# Substitutions in a minibinder against a bacterial flavin reductase like protein

The target is a bacterial flavin reductase like domain-containing protein.

Target sequence: MRRAISNGMGGGLMKIEVTKDKANRIINSGQVILVSCAYKDKTNIITLAWNMPLSHKPPLLGISVAKTHFSAELIKKSKEFIVNVPSFELLNSVVYCGTHSGRDTDKFKESRLEPEKANRLIKTPLIKECIGHLECYLRDVKEVGDHFLFIGEVIYACAREDLFKETWQPEKVKLIFHLGGKFFTTSDKKIEI

Starting minibinder sequence: MIDYKEWYKDYFAGKLDEDDKELVLGYMLHQHGLFAKDPEVIEEGKKVKTPEEFEALVKRKNQ

Backbone model:
């Protein structure tokens, strides 16, 4: 086992080297989302935490999807996707969608999630059990190493009225955050400054 | 940046299958703000056959 490196900026608590294959976990505390996509007779749901808001005007967000994922093909072809926000009660469905390919299965049926007609998108269904939805048209795709960065324009956004008042209400709903590997956590109390 | 010009050309040339036509039409209607004015505009848009007819629809809905 490598010794911790303690020689640095002077006194204080010791820090250890984190291997490059786990380096992203230092900042990867992002909210877990389910991305639904569809093209022709194929649909899929994938779990990811690698997402970020990118712009206010126009309202853009990004999702990072491995090049080999079935959803990457669907999104490139349909130029649509929906970001669905699961609450913590959906953790089992979230794990299922993140660990199984939808290439040969019906992800909605196997995950026990119900598709519902989107509010603006034509083909891509939203996930009924999720508490928030961001319906996106694809604006751009950037190849970034072994992933695609899909840049989506948010054309419609909604959330459960009883759970979202300016922000999510952690006293009423627990979100899912991914720490890395098979480790997850949830939201703590809301703090106003 | 995604370049939709080829899709638009194929749409009016009749080269898209029905699923792709509906996707492209939805995008075209969105780009012109038409869903915000009339969420049911997709049905009217399906009847448009030419770029000139589409421009007329845009003008009518934005008036």
């Amino acid at each position: 086992m490598r010794r911790a490196i303690s020689n640095g900026m002077g006194g204080g608590l010791m820090k250890i080297e984190v291997t490059k294959d786990k380096a992203n976990r230092i900042i990867n505390s992002g909210q877990v989302i389910l991305v639904s996509c569809a093209y022709k007779d194929k649909t899929n749901i994938i779990t990811l935490a690698w997402n970020m808001p990118l712009s206010h005007k126009p309202p853009l967000l990004g999702i990072s999807v491995a090049k080999t994922h079935f959803s990457a093909e669907l999104i490139k072809k349909s130029k649509e996707f929906i970001v669905n926000v699961p609450s913590f009660e959906l953790l089992n469905s979230v794990v299922y969608c993140g660990t199984h390919s939808g290439r040969d299965t019906d992800k909605f049926k196997e995950s026990r999630l119900e598709p519902e007609k989107a509010n603006r998108l034509i083909k891509t269904p939203l996930i009924k059990e999720c508490i928030g939805h961001l319906e996106c048209y694809l604006r751009d795709v950037k190849e970034v190493g072994d992933h695609f960065l899909f840049i989506g324009e948010v054309i419609y956004a909604c959330a459960r009225e009883d759970l979202f008042k300016e922000t999510w209400q952690p006293e009423k709903v627990k979100l899912i955050f991914h720490l890395g590997g098979k480790f997850f956590t949830t939201s703590d109390k809301k703090i106003e400054i | 940046m995604i370049d939709y010009k080829e899709w638009y050309k194929d749409y009016f040339a009749g080269k898209l299958d029905e699923d792709d036509k509906e996707l492209v039409l939805g995008y075209m209607l969105h780009q012109h703000g038409l869903f915000a004015k009339d969420p049911e505009v997709i049905e009217e848009g399906k009847k448009v056959k030419t770029p000139e007819e589409f421009e007329a629809l845009v003008k009518r809905k934005n008036q």

Every structure here is computed, and every statement about binding is inferred from those structures without measurement.

Trial 1. Under Tyr4Trp + Gly26Met, predicted binding is far worse than that of the starting design. Binder Tyr4 originally rests against target Lys79 and hydrogen-bonds to the backbone of target Leu138, while the backbone of Gly26, in helix 2, bonds to target Tyr137. The variant cannot be placed reliably on the target. Tryptophan lacks the hydroxyl, and methionine may crowd a close approach of the helix.

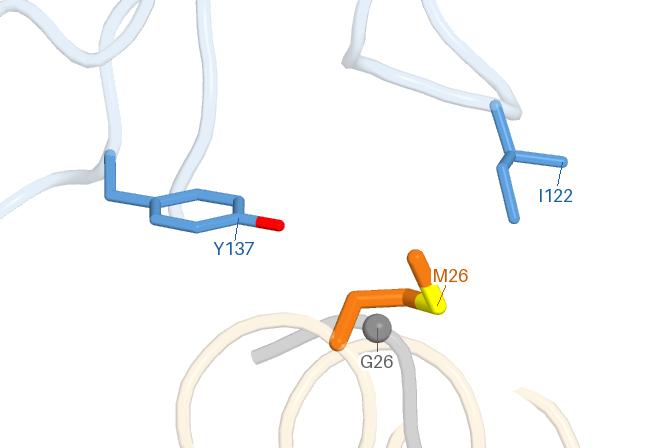
Gly26Met beside target Ile122 and Tyr137, with old side chains in gray, new ones in orange and target residues in blue. Only one of the repeated predictions is pictured each time, with dashes for its possible hydrogen bonds; a bond that most other predictions lack is treated as absent in the text.

Trial 2. Variant Ile2Arg + Leu23Ala + His30Ala is predicted to be strongly affinity-lowering, and its position is unresolved. Binder Ile2 normally lies against target Lys79, Leu138 and Arg139, where arginine could meet charge repulsion. The alanines shorten two helix 2 side chains: Leu23, which contacts target Tyr39, Ser78, Glu80 and Lys123, and His30, which contacts target Tyr137, Ile155 and Glu153.

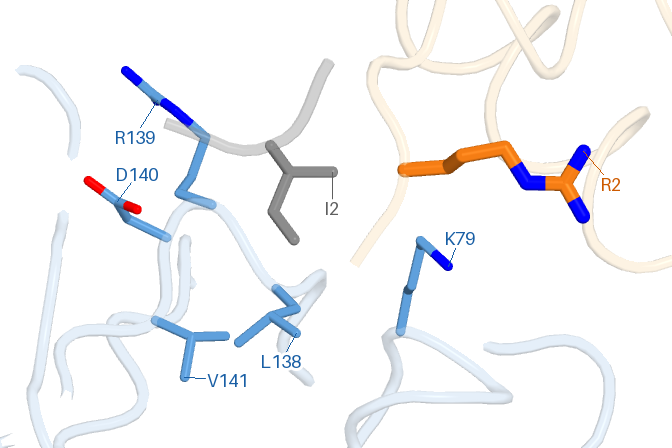
Ile2Arg, laid onto the earlier design's pose, near target Lys79, Leu138 and Arg139.

Trial 3. His30Tyr + Gln31Glu is expected to improve binding. Like histidine, binder Tyr30 packs against target Tyr137 and Ile155 and hydrogen-bonds to Glu153, but it offers a larger ring. Glu31 replaces an unengaged glutamine and forms a salt bridge with target Arg139, although it also approaches the like-charged Glu153. Binder Ile2 gains contact with target Asp140, and Gly26 loses its hydrogen bond. Either substitution could supply the gain, and both are carried forward.

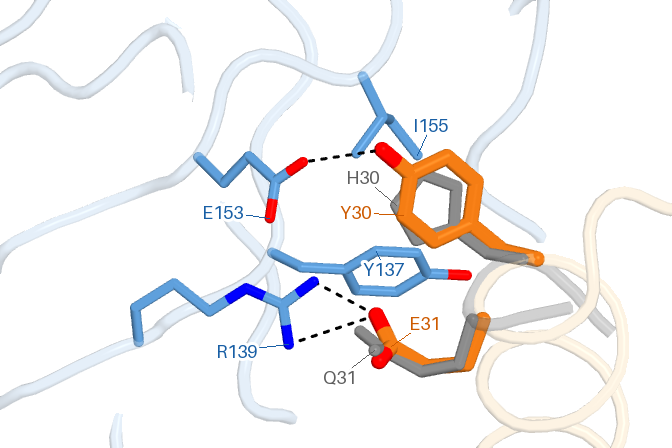
His30Tyr + Gln31Glu with target Tyr137, Arg139, Glu153 and Ile155.

Trial 4. After Tyr4Leu + Asp19Lys + Asp20Leu + Phe35Met, modelled binding falls far below the best design so far, and no dependable complex emerges. The leucines cannot make the side-chain hydrogen bonds of binder Tyr4 to target Leu138 or binder Asp20 to target Tyr39. Lysine reverses the charge that pairs with target Lys123, and methionine replaces a loop ring lying against target Arg120.

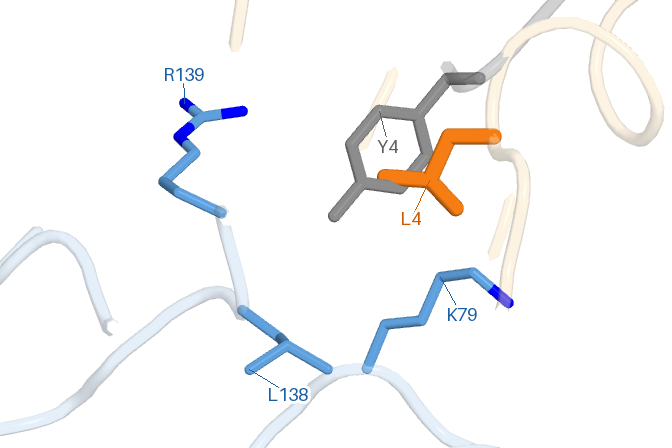
Tyr4Leu, laid onto the earlier design's pose, near target Lys79, Leu138 and Arg139.

Trial 5. With Ile2Leu + Asp20His + Leu23Phe + Gly26Glu, computed binding is much worse, and the binder's placement is uncertain. Leucine at position 2 is chemically conservative, but the other substitutions all enlarge the contact face of helix 2. Histidine replaces the aspartate bonded to target Tyr39, phenylalanine must fit the leucine's site, and glutamate adds charge near target Ile122 and Tyr137. Crowding is a plausible cause.

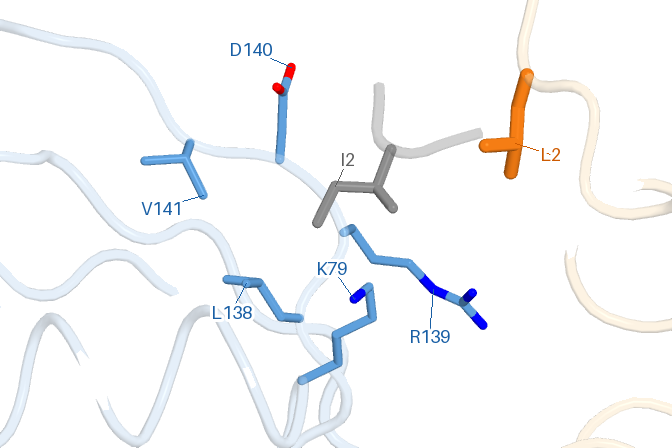
Ile2Leu, laid onto the earlier design's pose, near target Lys79, Leu138, Arg139 and Asp140.

Trial 6. The model classes Ile2Val + Asp17Glu + Leu23Phe + Lys37Glu as sharply affinity-lowering and finds no trustworthy arrangement. Valine trims the N-terminal contact, glutamate lengthens the acid paired with target Lys40, and phenylalanine again enlarges position 23. Binder Lys37 normally hydrogen-bonds to the backbone of target Ala118 and Leu121. Glutamate cannot donate to backbone carbonyls, which may explain part of the loss.

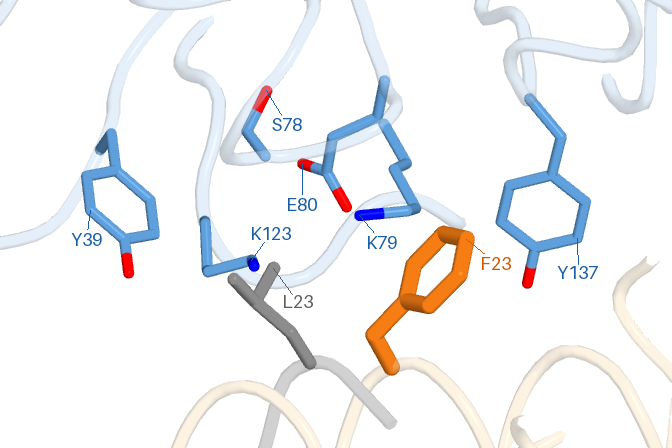
Leu23Phe among target Tyr39, Ser78, Glu80 and Lys123.

Trial 7. Asp17Asn + Ala36Leu + Lys37Leu is expected to weaken binding greatly, leaving the binding mode undefined. Asparagine removes the charge facing target Lys40, and Leu36 adds bulk where alanine only grazes target Ile122. Leu37 could imitate the lysine's packing along target Asn119, Arg120 and Ile122, but it lacks the amine suited to the neighbouring backbone oxygens.

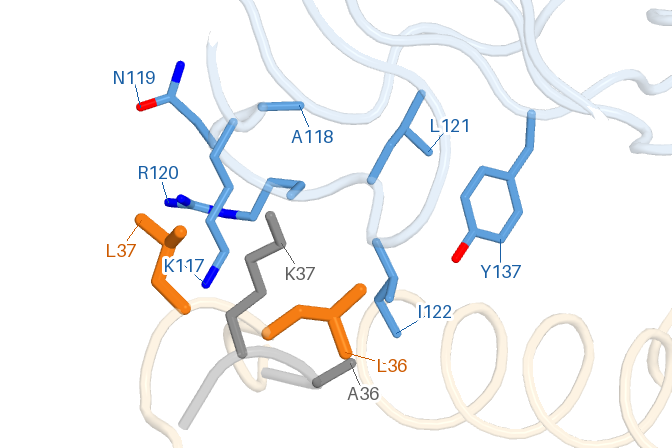
Lys37Leu + Ala36Leu beside target Ala118, Asn119, Arg120, Leu121 and Ile122.

Trial 8. Per the model, binding after Met1Lys + Asp20Gln + Glu22Gln + Tyr30Leu moves steeply downward, with no settled orientation. Lysine adds positive charge where binder Met1 touches target Arg139. The glutamines neutralize the acids that engage target Tyr39 and Lys123. Leu30 stays hydrophobic but gives up both the ring against target Tyr137 and the hydroxyl for Glu153.

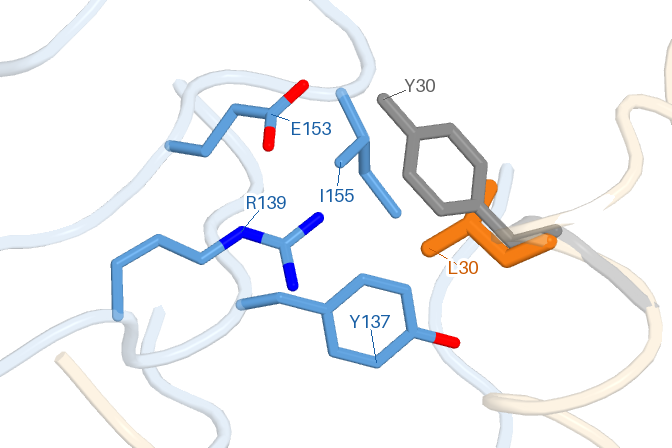
Tyr30Leu, laid onto the earlier design's pose, near target Tyr137, Glu153 and Ile155.

Trial 9. Under Ile2Leu + Leu23Pro + Glu31Thr, predicted binding is far worse, and the new contacts cannot be assigned. Leucine reshapes the side chain against target Leu138, and threonine forfeits the salt bridge to target Arg139. Proline is the likeliest problem on chemical grounds, since it replaces a well-packed leucine and removes a backbone hydrogen-bond donor within helix 2.

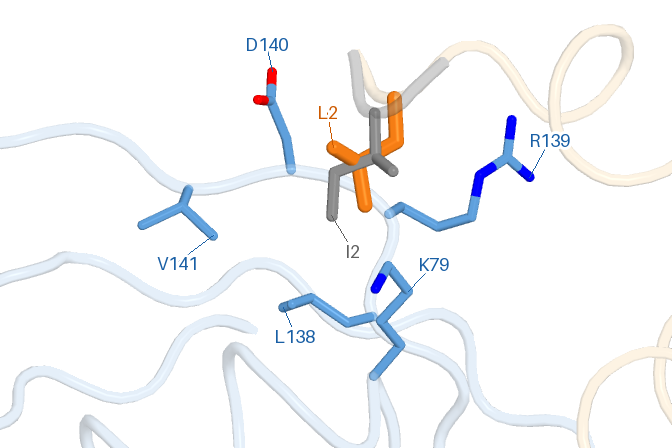
Ile2Leu beside target Lys79, Leu138, Arg139 and Asp140.

Trial 10. Variant Ile2Lys + Tyr4Ile + Asp19Asn + Leu23His is predicted to lower affinity severely, and it does not dock convincingly. Lysine puts positive charge near target Lys79 and Arg139, isoleucine lacks the hydroxyl for the target Leu138 backbone, and asparagine cannot form the salt bridge to target Lys123. Histidine brings a polar ring to the leucine's site beside target Tyr39.

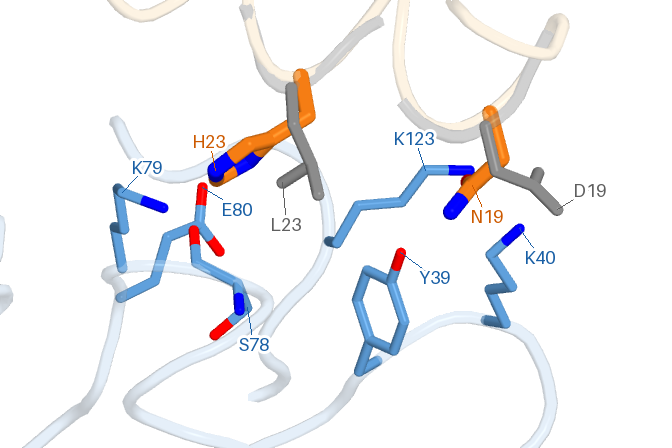
Leu23His + Asp19Asn, laid onto the earlier design's pose, near target Tyr39, Ser78, Glu80 and Lys123.

Trial 11. Met1Gln + Asp17Thr + Tyr30Leu + Glu31Tyr is expected to weaken binding by a wide margin, again without a reliable complex. Glutamine replaces the methionine against target Arg139, and the acids paired with target Lys40 and Arg139 both disappear. The new tyrosine at position 31 points in a different direction around the helix, so it probably cannot stand in for Tyr30.

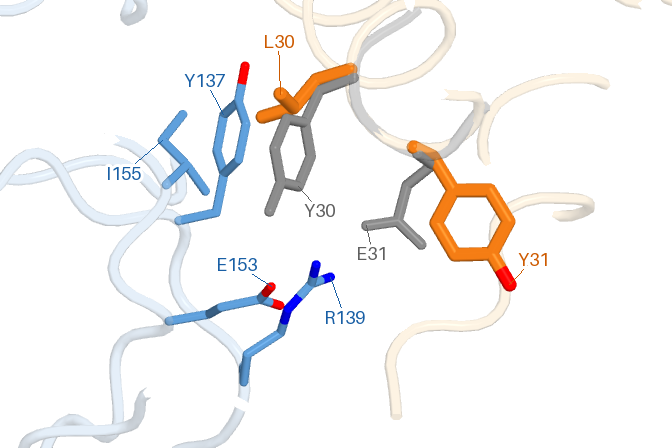
Tyr30Leu + Glu31Tyr, laid onto the earlier design's pose, near target Tyr137, Arg139, Glu153 and Ile155.

Trial 12. Computed binding after Tyr4Lys + Leu23Lys drops far below the best design so far, and the binder has no well-defined position. Both side chains being replaced lie against target lysines, Lys79 and Lys123 respectively, so repulsion is possible despite nearby target Glu80. Since uncharged replacements at both positions also accompany large losses, poorer shape fit is the more general inference.

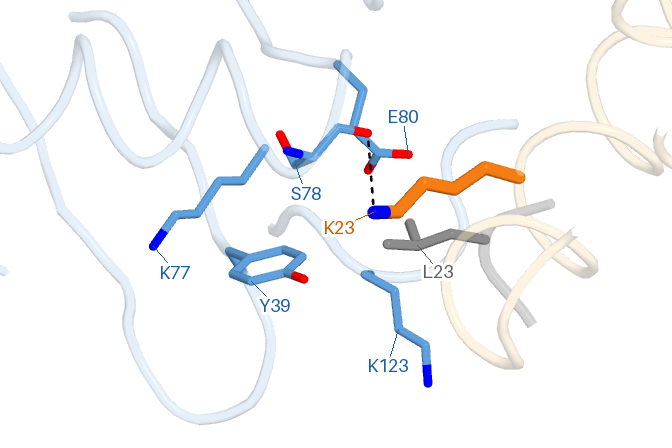
Leu23Lys among target Tyr39, Lys77, Ser78, Glu80 and Lys123.

Trial 13. Under Tyr30Phe + Phe35Glu + Ala36Gly, predicted binding is worse. Binder Phe30 keeps the ring contacts with target Tyr137 and Ile155 but cannot hydrogen-bond to Glu153. Glu35 touches target Arg120 without forming a salt bridge, and Gly36 only brushes it. Binder Gly26 regains its bond to target Tyr137, while Ile2 and Lys37 lose contact with target Lys79 and Arg120, respectively. The missing hydroxyl and the missing ring at position 35 may both contribute.

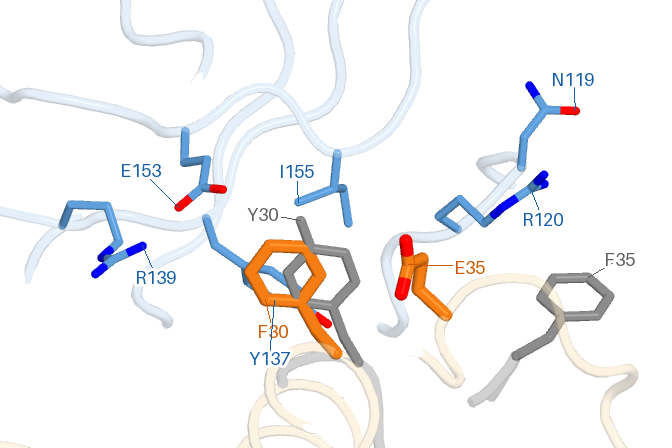
Tyr30Phe + Phe35Glu with target Arg120, Tyr137, Glu153 and Ile155.

Trial 14. Variant Glu22Lys + Phe35Tyr + Ile42Gln + Lys61Met is predicted to be affinity-enhancing, and all four substitutions are kept. Binder Tyr35 stays against target Arg120 and now reaches Ile155, a possible source of the gain. Binder Leu23 exchanges contact with target Lys123 for Ile122. Lys22 gives up the salt bridge to target Lys123, and binder Glu31 and Ile2 lose their salt bridge and backbone bond to target Arg139, so these links appear dispensable here. Gln42 and Met61, in helices 3 and 4, make no lasting target contact.

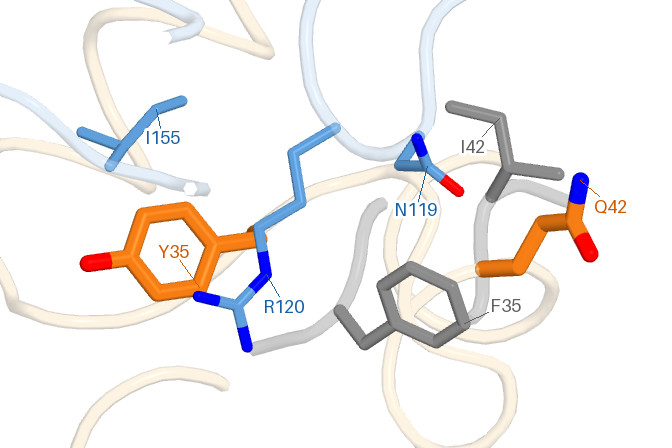
Phe35Tyr + Ile42Gln, with target Asn119, Arg120 and Ile155 drawn.

Trial 15. Ile2Phe + Tyr35Arg + Asp38Glu is expected to weaken binding. Binder Phe2 broadens its packing to target Arg139 and Val141 and restores the backbone bond to Arg139. However, Arg35 loses target Ile155 and puts like charge beside target Arg120, while Glu38 loses the salt bridge that aspartate makes with that arginine. Binder Tyr27 also trades its contacts with target Lys79 and Leu138 for a hydrogen bond to Arg139. The losses around target Arg120 plausibly outweigh the added contacts.

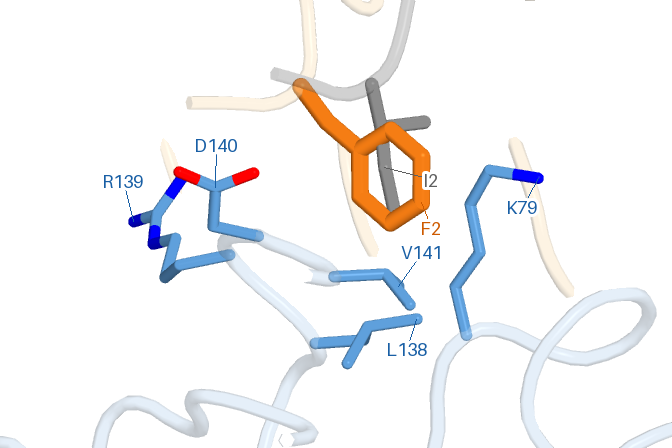
Ile2Phe beside target Leu138, Arg139, Asp140 and Val141.

Trial 16. Per the model, binding after Ile2Val + Val24Ala + His32Lys moves upward, and the substitutions are retained. Binder Val2 adds target Lys79 and Arg139 to the isoleucine's contacts with Leu138 and Asp140, and recovers the backbone bond to Arg139. The smaller branched side chain may let the two backbones align. Binder Tyr30 gains contact with target Arg139, while Tyr4 leaves target Lys79. Ala24 and Lys32 do not engage the target, though indirect effects remain possible. Valine's success in this setting suggests that the loss in trial 6 arose from the accompanying substitutions.

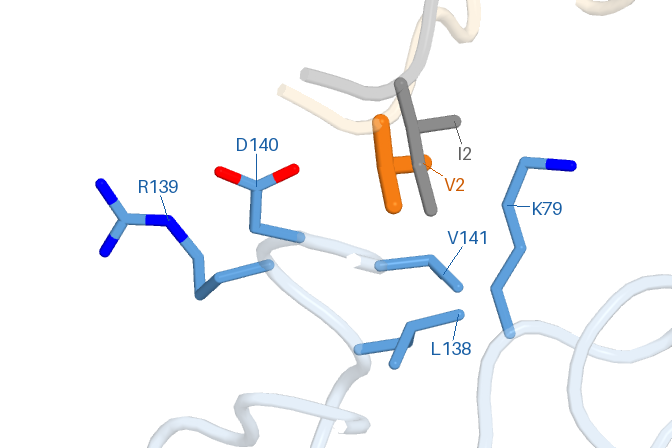
Ile2Val beside target Lys79, Leu138, Arg139 and Asp140.

The best design overall comes from trial 16 and is predicted to bind far better than the start, with a confidently modelled interface. It carries Ile2Val + Glu22Lys + Val24Ala + His30Tyr + Gln31Glu + His32Lys + Phe35Tyr + Ile42Gln + Lys61Met.

Final sequence: MVDYKEWYKDYFAGKLDEDDKKLALGYMLYEKGLYAKDPEVQEEGKKVKTPEEFEALVKRMNQ

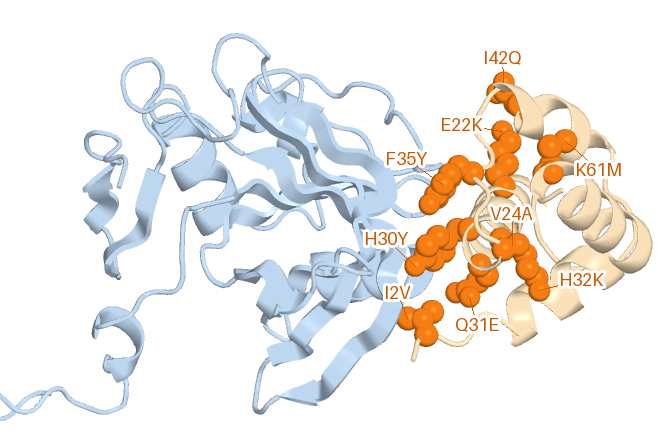
The final complex, with the target in pale blue, the binder in pale orange and side chains that differ from the start as orange spheres.

No substitution is tested alone, so the preferences of individual positions remain inferences. The predictions favor a binder whose helix 2 presents Leu23 to target Tyr39, Ser78, Glu80 and Ile122, with Gly26 and Tyr27 against target Tyr137. At position 30 they favor tyrosine, whose ring covers target Tyr137 and Ile155 while its hydroxyl can reach Glu153. At the N-terminus, a compact valine at position 2 suits backbone pairing with target Arg139, and binder Trp7 lies against target Lys79.

Around this core, the predictions favor binder aspartates at 17, 19, 20 and 38, facing target Lys40, Lys123, Tyr39 and Arg120. The loop after helix 2 is best served by an aromatic residue at 35, against target Arg120 and Ile155, and by Lys37 bonding to the target backbone. The changes to avoid are replacing Leu23 or Lys37, enlarging Gly26, removing the ring at 30, neutralizing those aspartates and placing positive charge at 2 or 35. Tyr4 is also safest kept: although it makes no steady target contact in the final design, every variant replacing it is predicted to bind far worse.